# Side-chain changes in a minibinder against a 2Fe-2S ferredoxin

A lone tryptophan marks the binding site on the target, a 2Fe-2S ferredoxin from Pseudomonadota. It belongs to a helix rich in small residues, flanked by loops carrying glycines, cysteines and charged side chains. The binder is a helical protein of 94 residues.

Target sequence: MTVRLRAHHLLCLLTYVGKGYSPAFTANYDGIAERLSRGEDILLVSGPDDICAPLLGEPEPHCLRDGAAGRDRQAAEDVEALLARPIRHGIRVDLDAAILTRLRQAFSTGHVRKACGGCEWSGLCGAVASGGYRDARLRRPVDAQNRPI

Starting binder: MTKKERKKLEKLHYIATGEEEGLNYLENDDGTPMTPEEYDKLSKEERMELLDNQQKASKEYRKFARKLLGEDIDLEKDSDEVRKKIEEILEKNQ

Folding the sequences together gives this model.
């Protein structure tokens, strides 16, 4: 299976701790974080993605609001520069442990946070980063691949 | 404007631009920045409370922005407009 993600959600994933718009939203996001933590690939998409799915049934979904495409463009530009890899619609990405560490390091210094401007969660995401991502649900520990059981 | 109001407005400016440099997201009781090691020593309940407090603070800053700049302002959609208005207010009230 492949997780479909819009570009700015590559950044939101780094600090996701189980908090969000609703219980349905966090239940879905928890499942996606678990799948990515097990090494499922990402397919980058334009517009609403798998994280958005529970919101699409609501009036005025956040994922369809003006500015969301601009956040995607900014995030794609910043992450592409950081990783020296194409970040655009149709590209597949594996968030392995090394890439995740690089993204979190860059996020902690503010280098990839332009897409977060004006986001209602920006303060919480900053606090998670400041706390060292302790409670972040997306994990790619190297030792998980070496465990015998 | 008061010193407190000015600090609040400066924080809104950083939130609107996505520039987080200089913000203290997590602080110890004495106001010093909390290190990841200090944060890690807290219980999970304490850590989740600190994160909830950041979300509450964000709601307060966004409410303040709407009172200052207009009830129709959308910080996520209108970030350049918010930035310009905040800069004008800060320049005017030096």
């Amino acid at each position: 299976m492949t997780v479909r993600l819009r570009a700015h959600h590559l950044l939101c994933l780094l600090t996701y701790v189980g908090k969000g718009y609703s219980p349905a939203f966090t239940a879905n996001y928890d499942g996606i974080a678990e799948r990515l933590s097990r090494g499922e690939d990402i397919l980058l998409v334009s517009g609403p993605d798998d994280i958005c799915a529970p919101l699409l049934g609501e009036p005025e979904p956040h994922c369809l609001r003006d500015g969301a495409a601009g956040r995607d463009r900014q995030a794609a530009e910043d992450v592409e520069a950081l990783l020296a890899r194409p970040i655009r619609h149709g590209i597949r990405v594996d968030l392995d442990a090394a890439i995740l560490t690089r993204l979190r390091q860059a996020f902690s210094t503010g280098h990839v946070r332009k897409a977060c401007g004006g986001c209602e969660w920006s303060g919480l995401c900053g606090a998670v980063a400041s706390g060292g991502y302790r409670d972040a649900r997306l994990r790619r520990p190297v030792d998980a691949q070496n465990r015998p059981i | 404007m008061t010193k407190k109001e000015r600090k609040k407005l400066e924080k809104l400016h950083y939130i609107a631009t996505g520039e987080e440099e200089g913000l203290n997201y997590l602080e110890n009781d004495d106001g010093t920045p909390m290190t990841p090691e200090e944060y890690d020593k807290l219980s999970k309940e304490e850590r989740m409370e600190l994160l909830d407090n950041q979300q509450k603070a964000s709601k307060e800053y966004r409410k303040f922005a709407r009172k200052l700049l207009g009830e129709d302002i959308d910080l996520e959609k209108d970030s350049d407009e918010v930035r310009k208005k905040i800069e004008e207010i800060l320049e005017k009230n030096q």

All structures and changes in binding described here are predictions, not measurements. Each variant is built on, and compared with, the best design so far, called the parent sequence. Mutations are always in the binder.

## 1. E20→T, M48→F

Swapping in E20→T and M48→F gives a binder predicted to be stronger. On binder helix 3, M48 lies against target K19 and D135; F48 keeps both and also reaches V17, plausibly because its ring covers more nonpolar surface. In a binder loop, T20 grazes target T109, whereas E20 has no stable partner. Neither mutation can be credited alone, and both are carried forward.

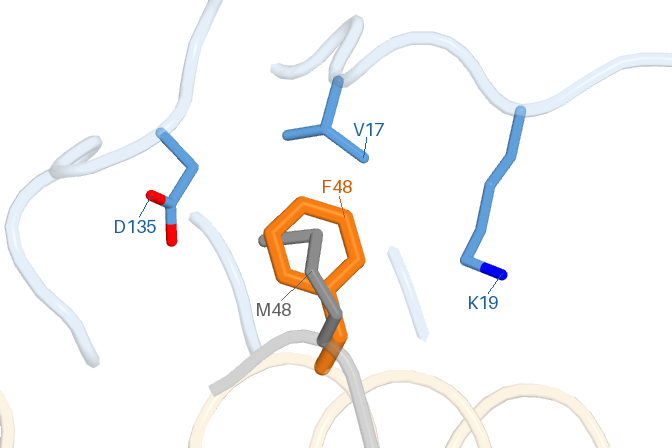
M48→F beside target V17, K19 and D135, with the old side chain in gray, the new one in orange and target residues in blue. Only one of the repeated predictions is pictured each time, with dashes for its possible hydrogen bonds; the description keeps to bonds found in a majority of the models.

## 2. L26→A, S58→A

The predicted change in binding for L26→A and S58→A is a large decrease. Loop residue L26 rests on target A127 and S130, while alanine only brushes S130. On helix 3, S58 contacts target E120 and hydrogen-bonds to the G123 backbone, a bond that requires the hydroxyl alanine lacks. Both truncations probably remove useful contact. The parent sequence stands.

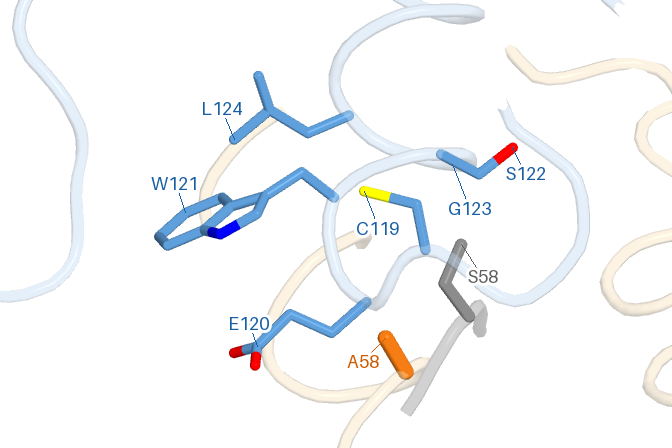
S58→A beside the target stretch from C119 to L124.

## 3. Y39→R, Q55→Y, E76→Y

The model indicates that Y39→R, Q55→Y and E76→Y greatly weaken the interface. No reliable pose emerges, so only the original contacts can be read. Y39 on helix 2 lies against target G131 and R134, Q55 on helix 3 against W121 and L124, and loop residue E76 forms a salt bridge with R71. Placing arginine near arginine, crowding the tryptophan and removing a charge pair could each contribute. The variant is dropped.

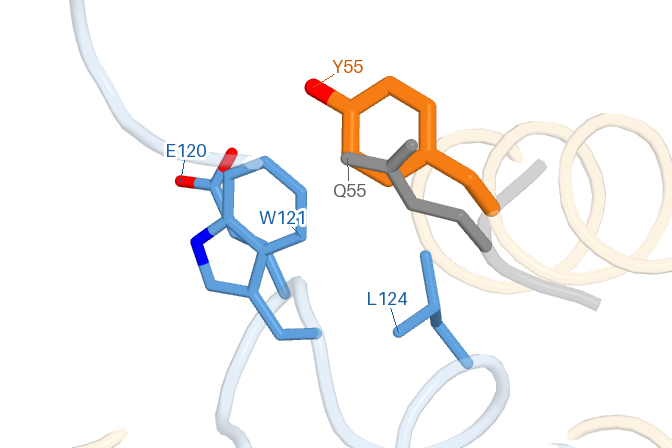
Q55→Y near target E120, W121 and L124, with the variant laid onto the earlier design's pose.

## 4. G18→L, Y25→L

Carrying G18→L and Y25→L, the modelled complex appears less stable than that of the parent sequence. Binder Y25 spreads across target G123, G126 and A127, with hydrogen bonds to R113 and S130; leucine retains only a faint touch on S130. In the same loop, L18 loses the glycine's marginal contact with target G110 and R113, and the pose shifts. A flat ring probably suits this patch of small residues better than a branched chain. Neither mutation is kept.

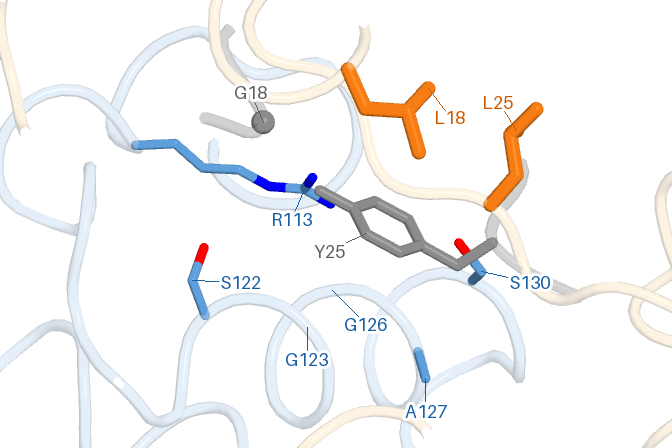
Y25→L and G18→L with target R113, G123, G126, A127 and S130.

## 5. I15→F, E21→I

I15→F and E21→I probably leave the binder holding the target more tightly, according to the prediction. On helix 1, I15 only skims target S122 and G123. F15 settles against G118, C119 and S122, and its backbone hydrogen-bonds to that of G118. Loop residue I21 has no persistent contact, where E21 faintly touches target T109 and H111. The ring's packing is the more visible explanation, though it is not isolated. This variant becomes the parent sequence.

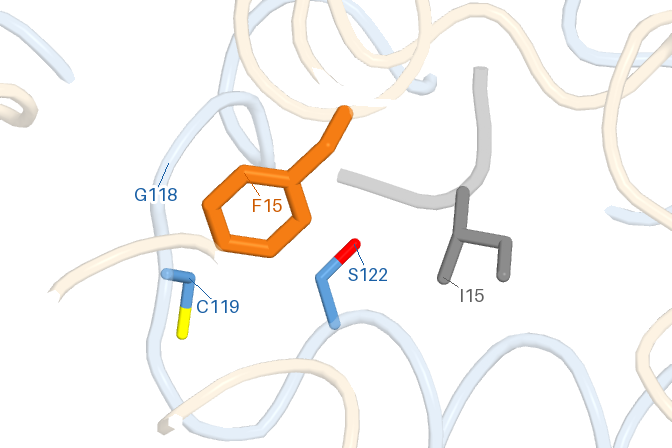
I15→F beside target G118, C119 and S122, with the old binder laid onto the new pose.

## 6. F48→M, Q54→M

Under F48→M and Q54→M, predicted affinity falls sharply. Restoring methionine at binder position 48 keeps target K19 and D135 but gives up V17. On the same helix, M54 meets target G123 and A127 just as Q54 does. The loss of the ring may matter, as may the loss of the amide, although these modest contact changes hardly account for so large a fall. The parent sequence is retained.

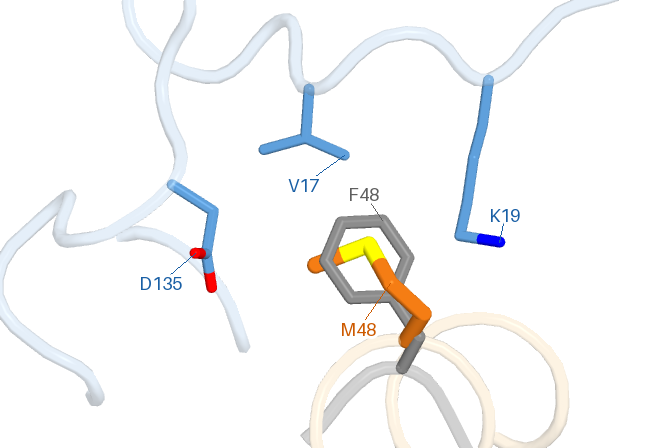
F48→M beside target V17, K19 and D135.

## 7. F15→W, Q54→L, K77→L

With F15→W, Q54→L and K77→L swapped in, the binder is predicted to be much weaker. W15 gains a hydrogen bond to the target C119 backbone but no longer rests on S122. L54 has only a tenuous hold on target G123 and A127, and binder S58 loses its bond to G123. Loop residue K77 trades its salt bridge with target D66 for leucine packing on R65. The new contacts apparently fail to offset these losses, and the variant is set aside.

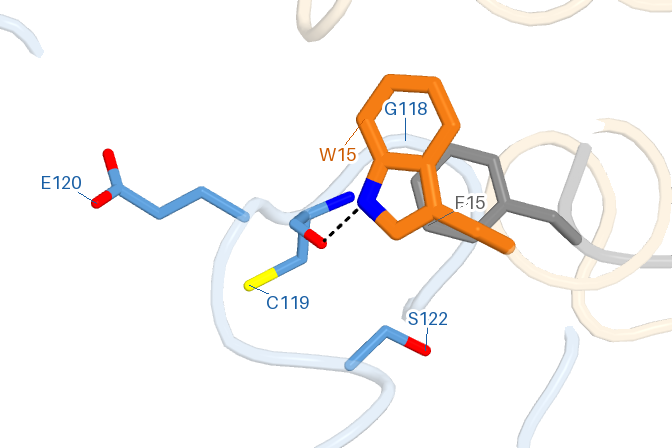
F15→W beside target G118, C119, E120 and S122.

## 8. F15→Y, K59→N

For F15→Y and K59→N, the computed change in binding is a steep decrease. Y15 preserves the backbone bond to target G118 but loses the ring packing on G118, C119 and S122. On helix 3, K59 lies along target E120, which the shorter, neutral asparagine scarcely reaches. The added hydroxyl may disturb the ring's seating, and lysine probably complements glutamate better. Neither mutation is carried forward.

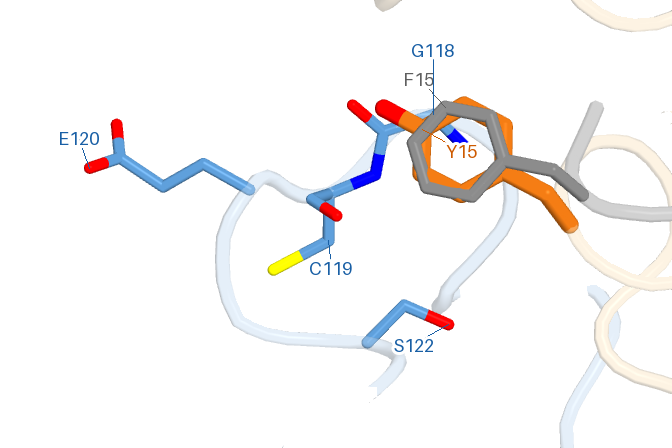
F15→Y with target G118, C119, E120 and S122.

## 9. T20→E, F48→P

In the model, T20→E and F48→P severely weaken the interface. Binder T20 by now rests on target R113, whereas glutamate finds no steady partner despite its complementary charge. Proline reduces the packing of F48 on target V17, K19 and D135 to a light touch on K19. Lacking a backbone amide hydrogen, it may also distort helix 3, where R47, Q54 and Q55 all lose contacts. The parent sequence is unchanged.

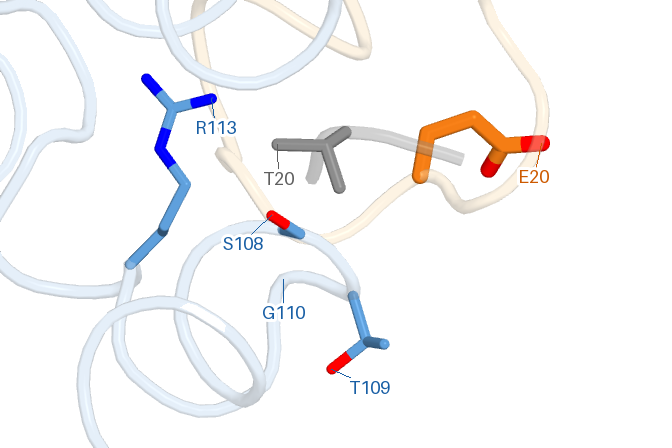
T20→E near target S108, T109, G110 and R113.

## 10. R47→Q, L51→T, Q54→N

The complex carrying R47→Q, L51→T and Q54→N appears far less stable in the prediction, which yields no dependable pose. In the parent sequence, R47 pairs with target D135, L51 nestles against L124, A127 and V128, and Q54 covers G123 and A127. Shortening all three presumably strips helix 3 of a salt bridge and much of its packing. The variant is discarded.

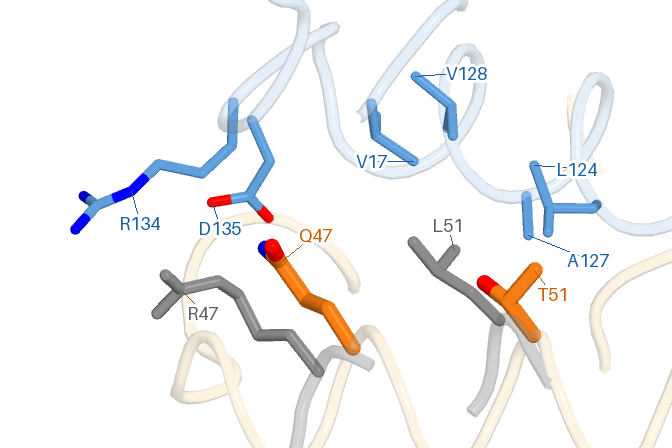
L51→T and R47→Q near target L124, A127, V128, R134 and D135, with the variant laid onto the earlier design's pose.

## 11. L51→R, Q54→M

L51→R and Q54→M are expected to leave the binder attached much less tightly. R51 forms a salt bridge with target D135 and still touches V128, but abandons L124 and A127. M54 keeps the glutamine's partners, while binder F15 loses its hold on target G118 and C119. A charged side chain seems a poor substitute for leucine on this nonpolar patch, though M54 may share responsibility. Neither is retained.

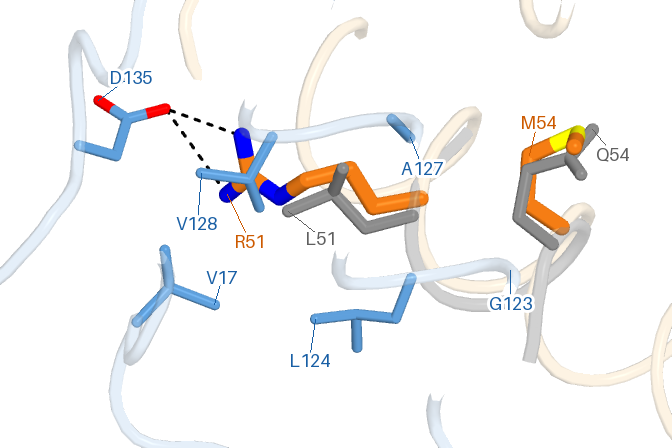
L51→R and Q54→M with target G123, L124, A127, V128 and D135.

## 12. L26→S, P36→H, Q54→M

Under L26→S, P36→H and Q54→M, computed affinity drops steeply. Serine only grazes target A127 and S130, echoing alanine at this position. On helix 2, H36 turns the proline's marginal contacts into packing on target G131 and a hydrogen bond to the S130 backbone, but binder Y39 comes away from target R134. M54 again preserves its contacts. Lost leucine packing is one plausible cause. The parent sequence remains.

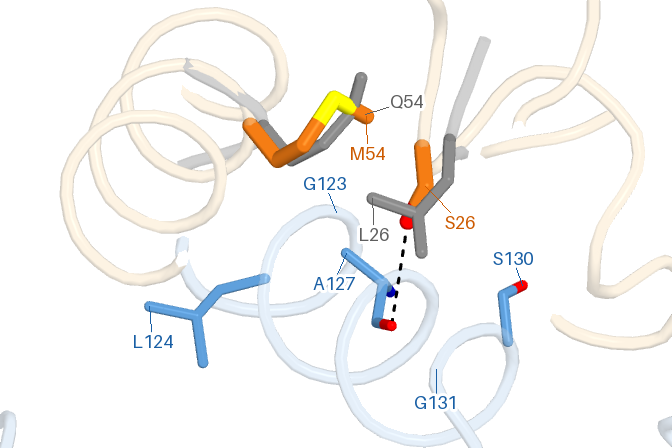
Q54→M and L26→S with target G123, L124, A127, S130 and G131.

## 13. F15→Y, E76→R

Introducing F15→Y and E76→R makes for a far weaker binder in the prediction. Y15 keeps the backbone bond to target G118, but its ring lies on S122 and G123, having again left G118 and C119. R76 touches target R71 and G118, replacing the salt bridge to R71 with two neighbouring positive charges. Repulsion and altered ring seating could both contribute. The variant is not adopted.

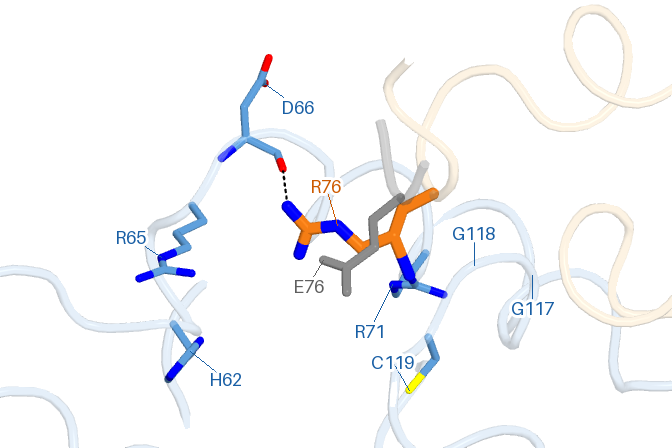
E76→R among target R65, D66, R71, G117 and G118.

## 14. L26→I, F48→Y

The modelled change in binding for L26→I and F48→Y is a decrease. I26 still rests on target A127 and S130. Y48 retains target V17, K19 and D135 and adds a hydrogen bond to the V17 backbone. Binder K44 now approaches the like-charged target R137, but otherwise the contacts offer little explanation. The parent sequence is kept.

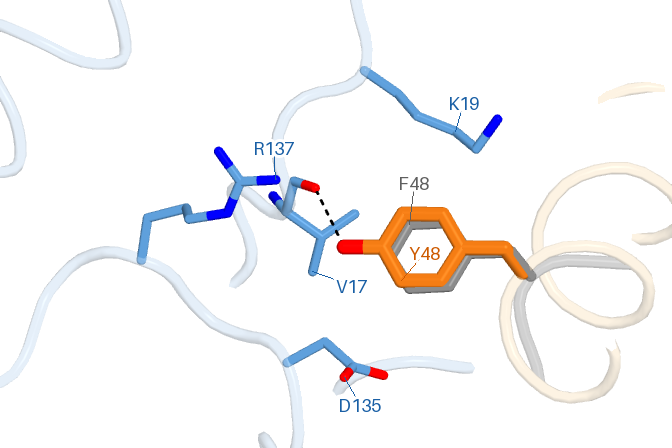
F48→Y with target V17, K19, D135 and R137.

## 15. R47→E, E76→R

The model has R47→E and E76→R weakening the interface drastically, with no trustworthy pose. Each mutation reverses the binder's half of a salt bridge: R47 with target D135, and E76 with target R71. Glutamate at 47 might have suited the nearby target R134, but any such benefit appears to be outweighed. Both reversals are dropped.

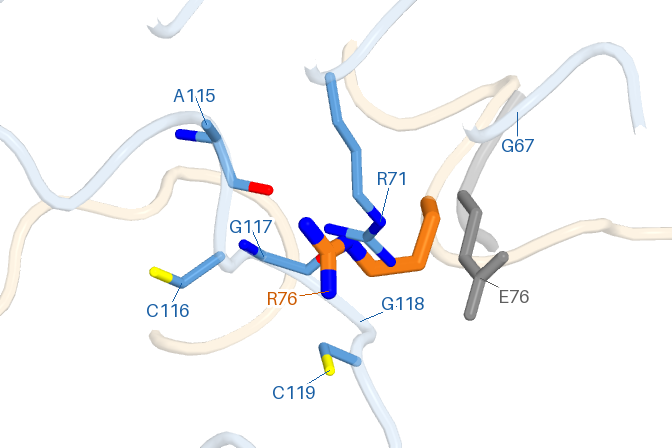
E76→R near target G67, R71 and A115 to C119, with the variant laid onto the earlier design's pose.

## 16. S79→R, R83→K, I86→L

Carrying S79→R, R83→K and I86→L, all on helix 4, the predicted complex appears more stable. S79 has no lasting contact, whereas R79 reaches the target K114 backbone with a hydrogen bond, despite approaching the positive R71. Positions 83 and 86 make no consistent contact before or after. Elsewhere, binder I21 meets target H111 and binder G22 bonds backbone to backbone with target T109, while T20 loosens from R113. The arginine's reach may help, but its share is not isolated. All three mutations enter the parent sequence.

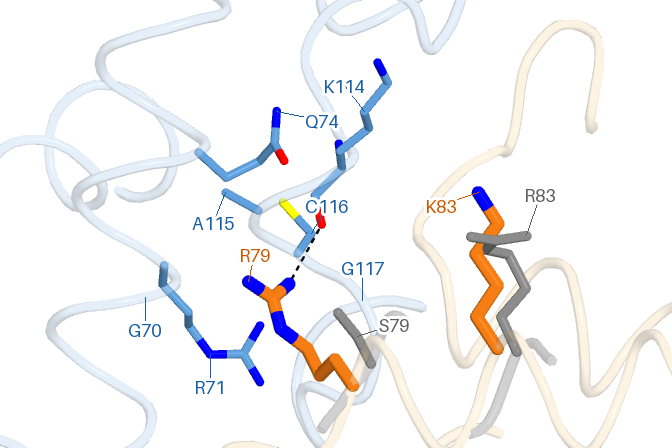
S79→R and R83→K, with target R71, Q74, K114, A115 and G117 drawn.

## 17. T20→Q, Q54→L

By prediction, T20→Q and Q54→L probably leave the binder gripping the target much less tightly. Q20 loses the threonine's light contacts with target T109, G110 and R113. In the same loop, binder G22 and Y25 lose their hydrogen bonds to target T109 and R113, respectively. L54 still covers target G123 and A127. Threonine may help shape the loop, although the lost amide at 54 could also matter. The parent sequence stands.

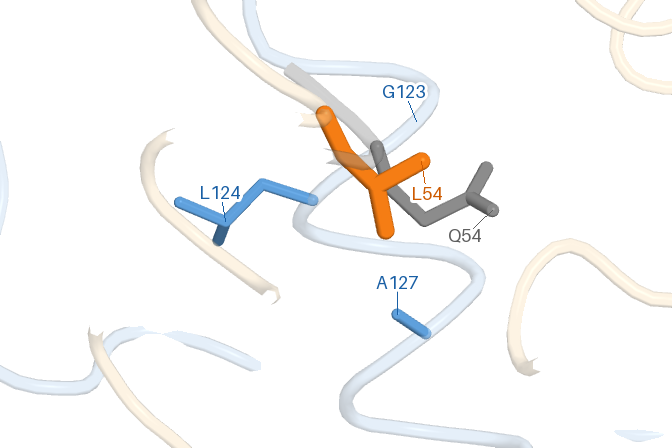
Q54→L beside target G123, L124 and A127.

## 18. P36→M, S58→Q

Under P36→M and S58→Q, expected affinity goes down markedly. M36 keeps target G131 but loses the proline's contact with G132. Q58 retains the hydrogen bond to the target G123 backbone and adds one to C119, yet binder F15 is displaced from G118, C119 and S122 toward G123. The longer glutamine may intrude on space the ring needs. The variant is rejected.

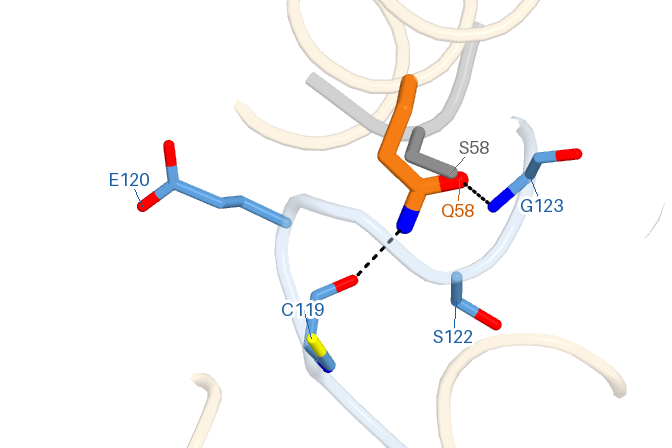
S58→Q with target C119, E120, S122 and G123.

## What the predictions favor at this site

The best design overall is variant 16, which combines I15→F, E20→T, E21→I, M48→F, S79→R, R83→K and I86→L. Its interface is modelled with confidence, and its predicted binding is far better than that of the starting binder.

Final binder: MTKKERKKLEKLHYFATGETIGLNYLENDDGTPMTPEEYDKLSKEERFELLDNQQKASKEYRKFARKLLGEDIDLEKDRDEVKKKLEEILEKNQ

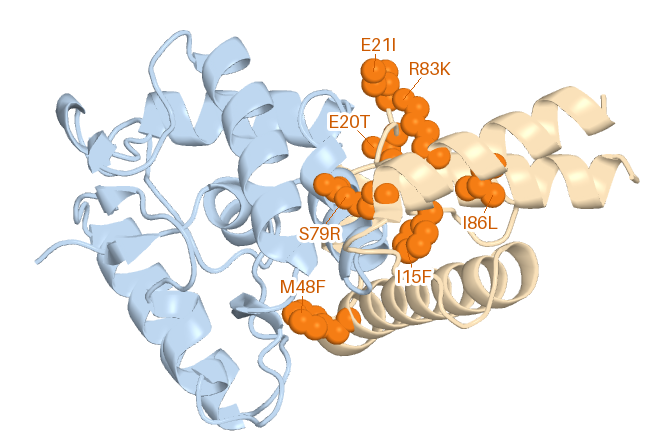
The final complex, with the target in pale blue, the binder in pale orange and side chains that differ from the start as orange spheres.

Because mutations always come in groups, each preference is an inference. The predictions favor phenylalanine at binder position 15, against target G118, C119 and S122, and at 48, against target V17, K19 and D135. Along the target helix following W121, they favor the flat ring of binder Y25 and leucines at 26 and 51. Polar side chains complete this surface: a small hydroxyl at 58 for the target G123 backbone, and glutamine at 54, where every replacement accompanies a large predicted loss.

Around the edge, the favored design pairs binder R47, D52, E76 and K77 with target D135, K19, R71 and D66, respectively. It also keeps a compact threonine at 20 and a long arginine at 79 that reaches the target K114 backbone.

The predictions argue against reversing the charges at 47 and 76, shrinking the leucines, enlarging either phenylalanine, or placing proline within helix 3. They also discourage accepting an extra hydrogen bond or salt bridge at the expense of existing packing.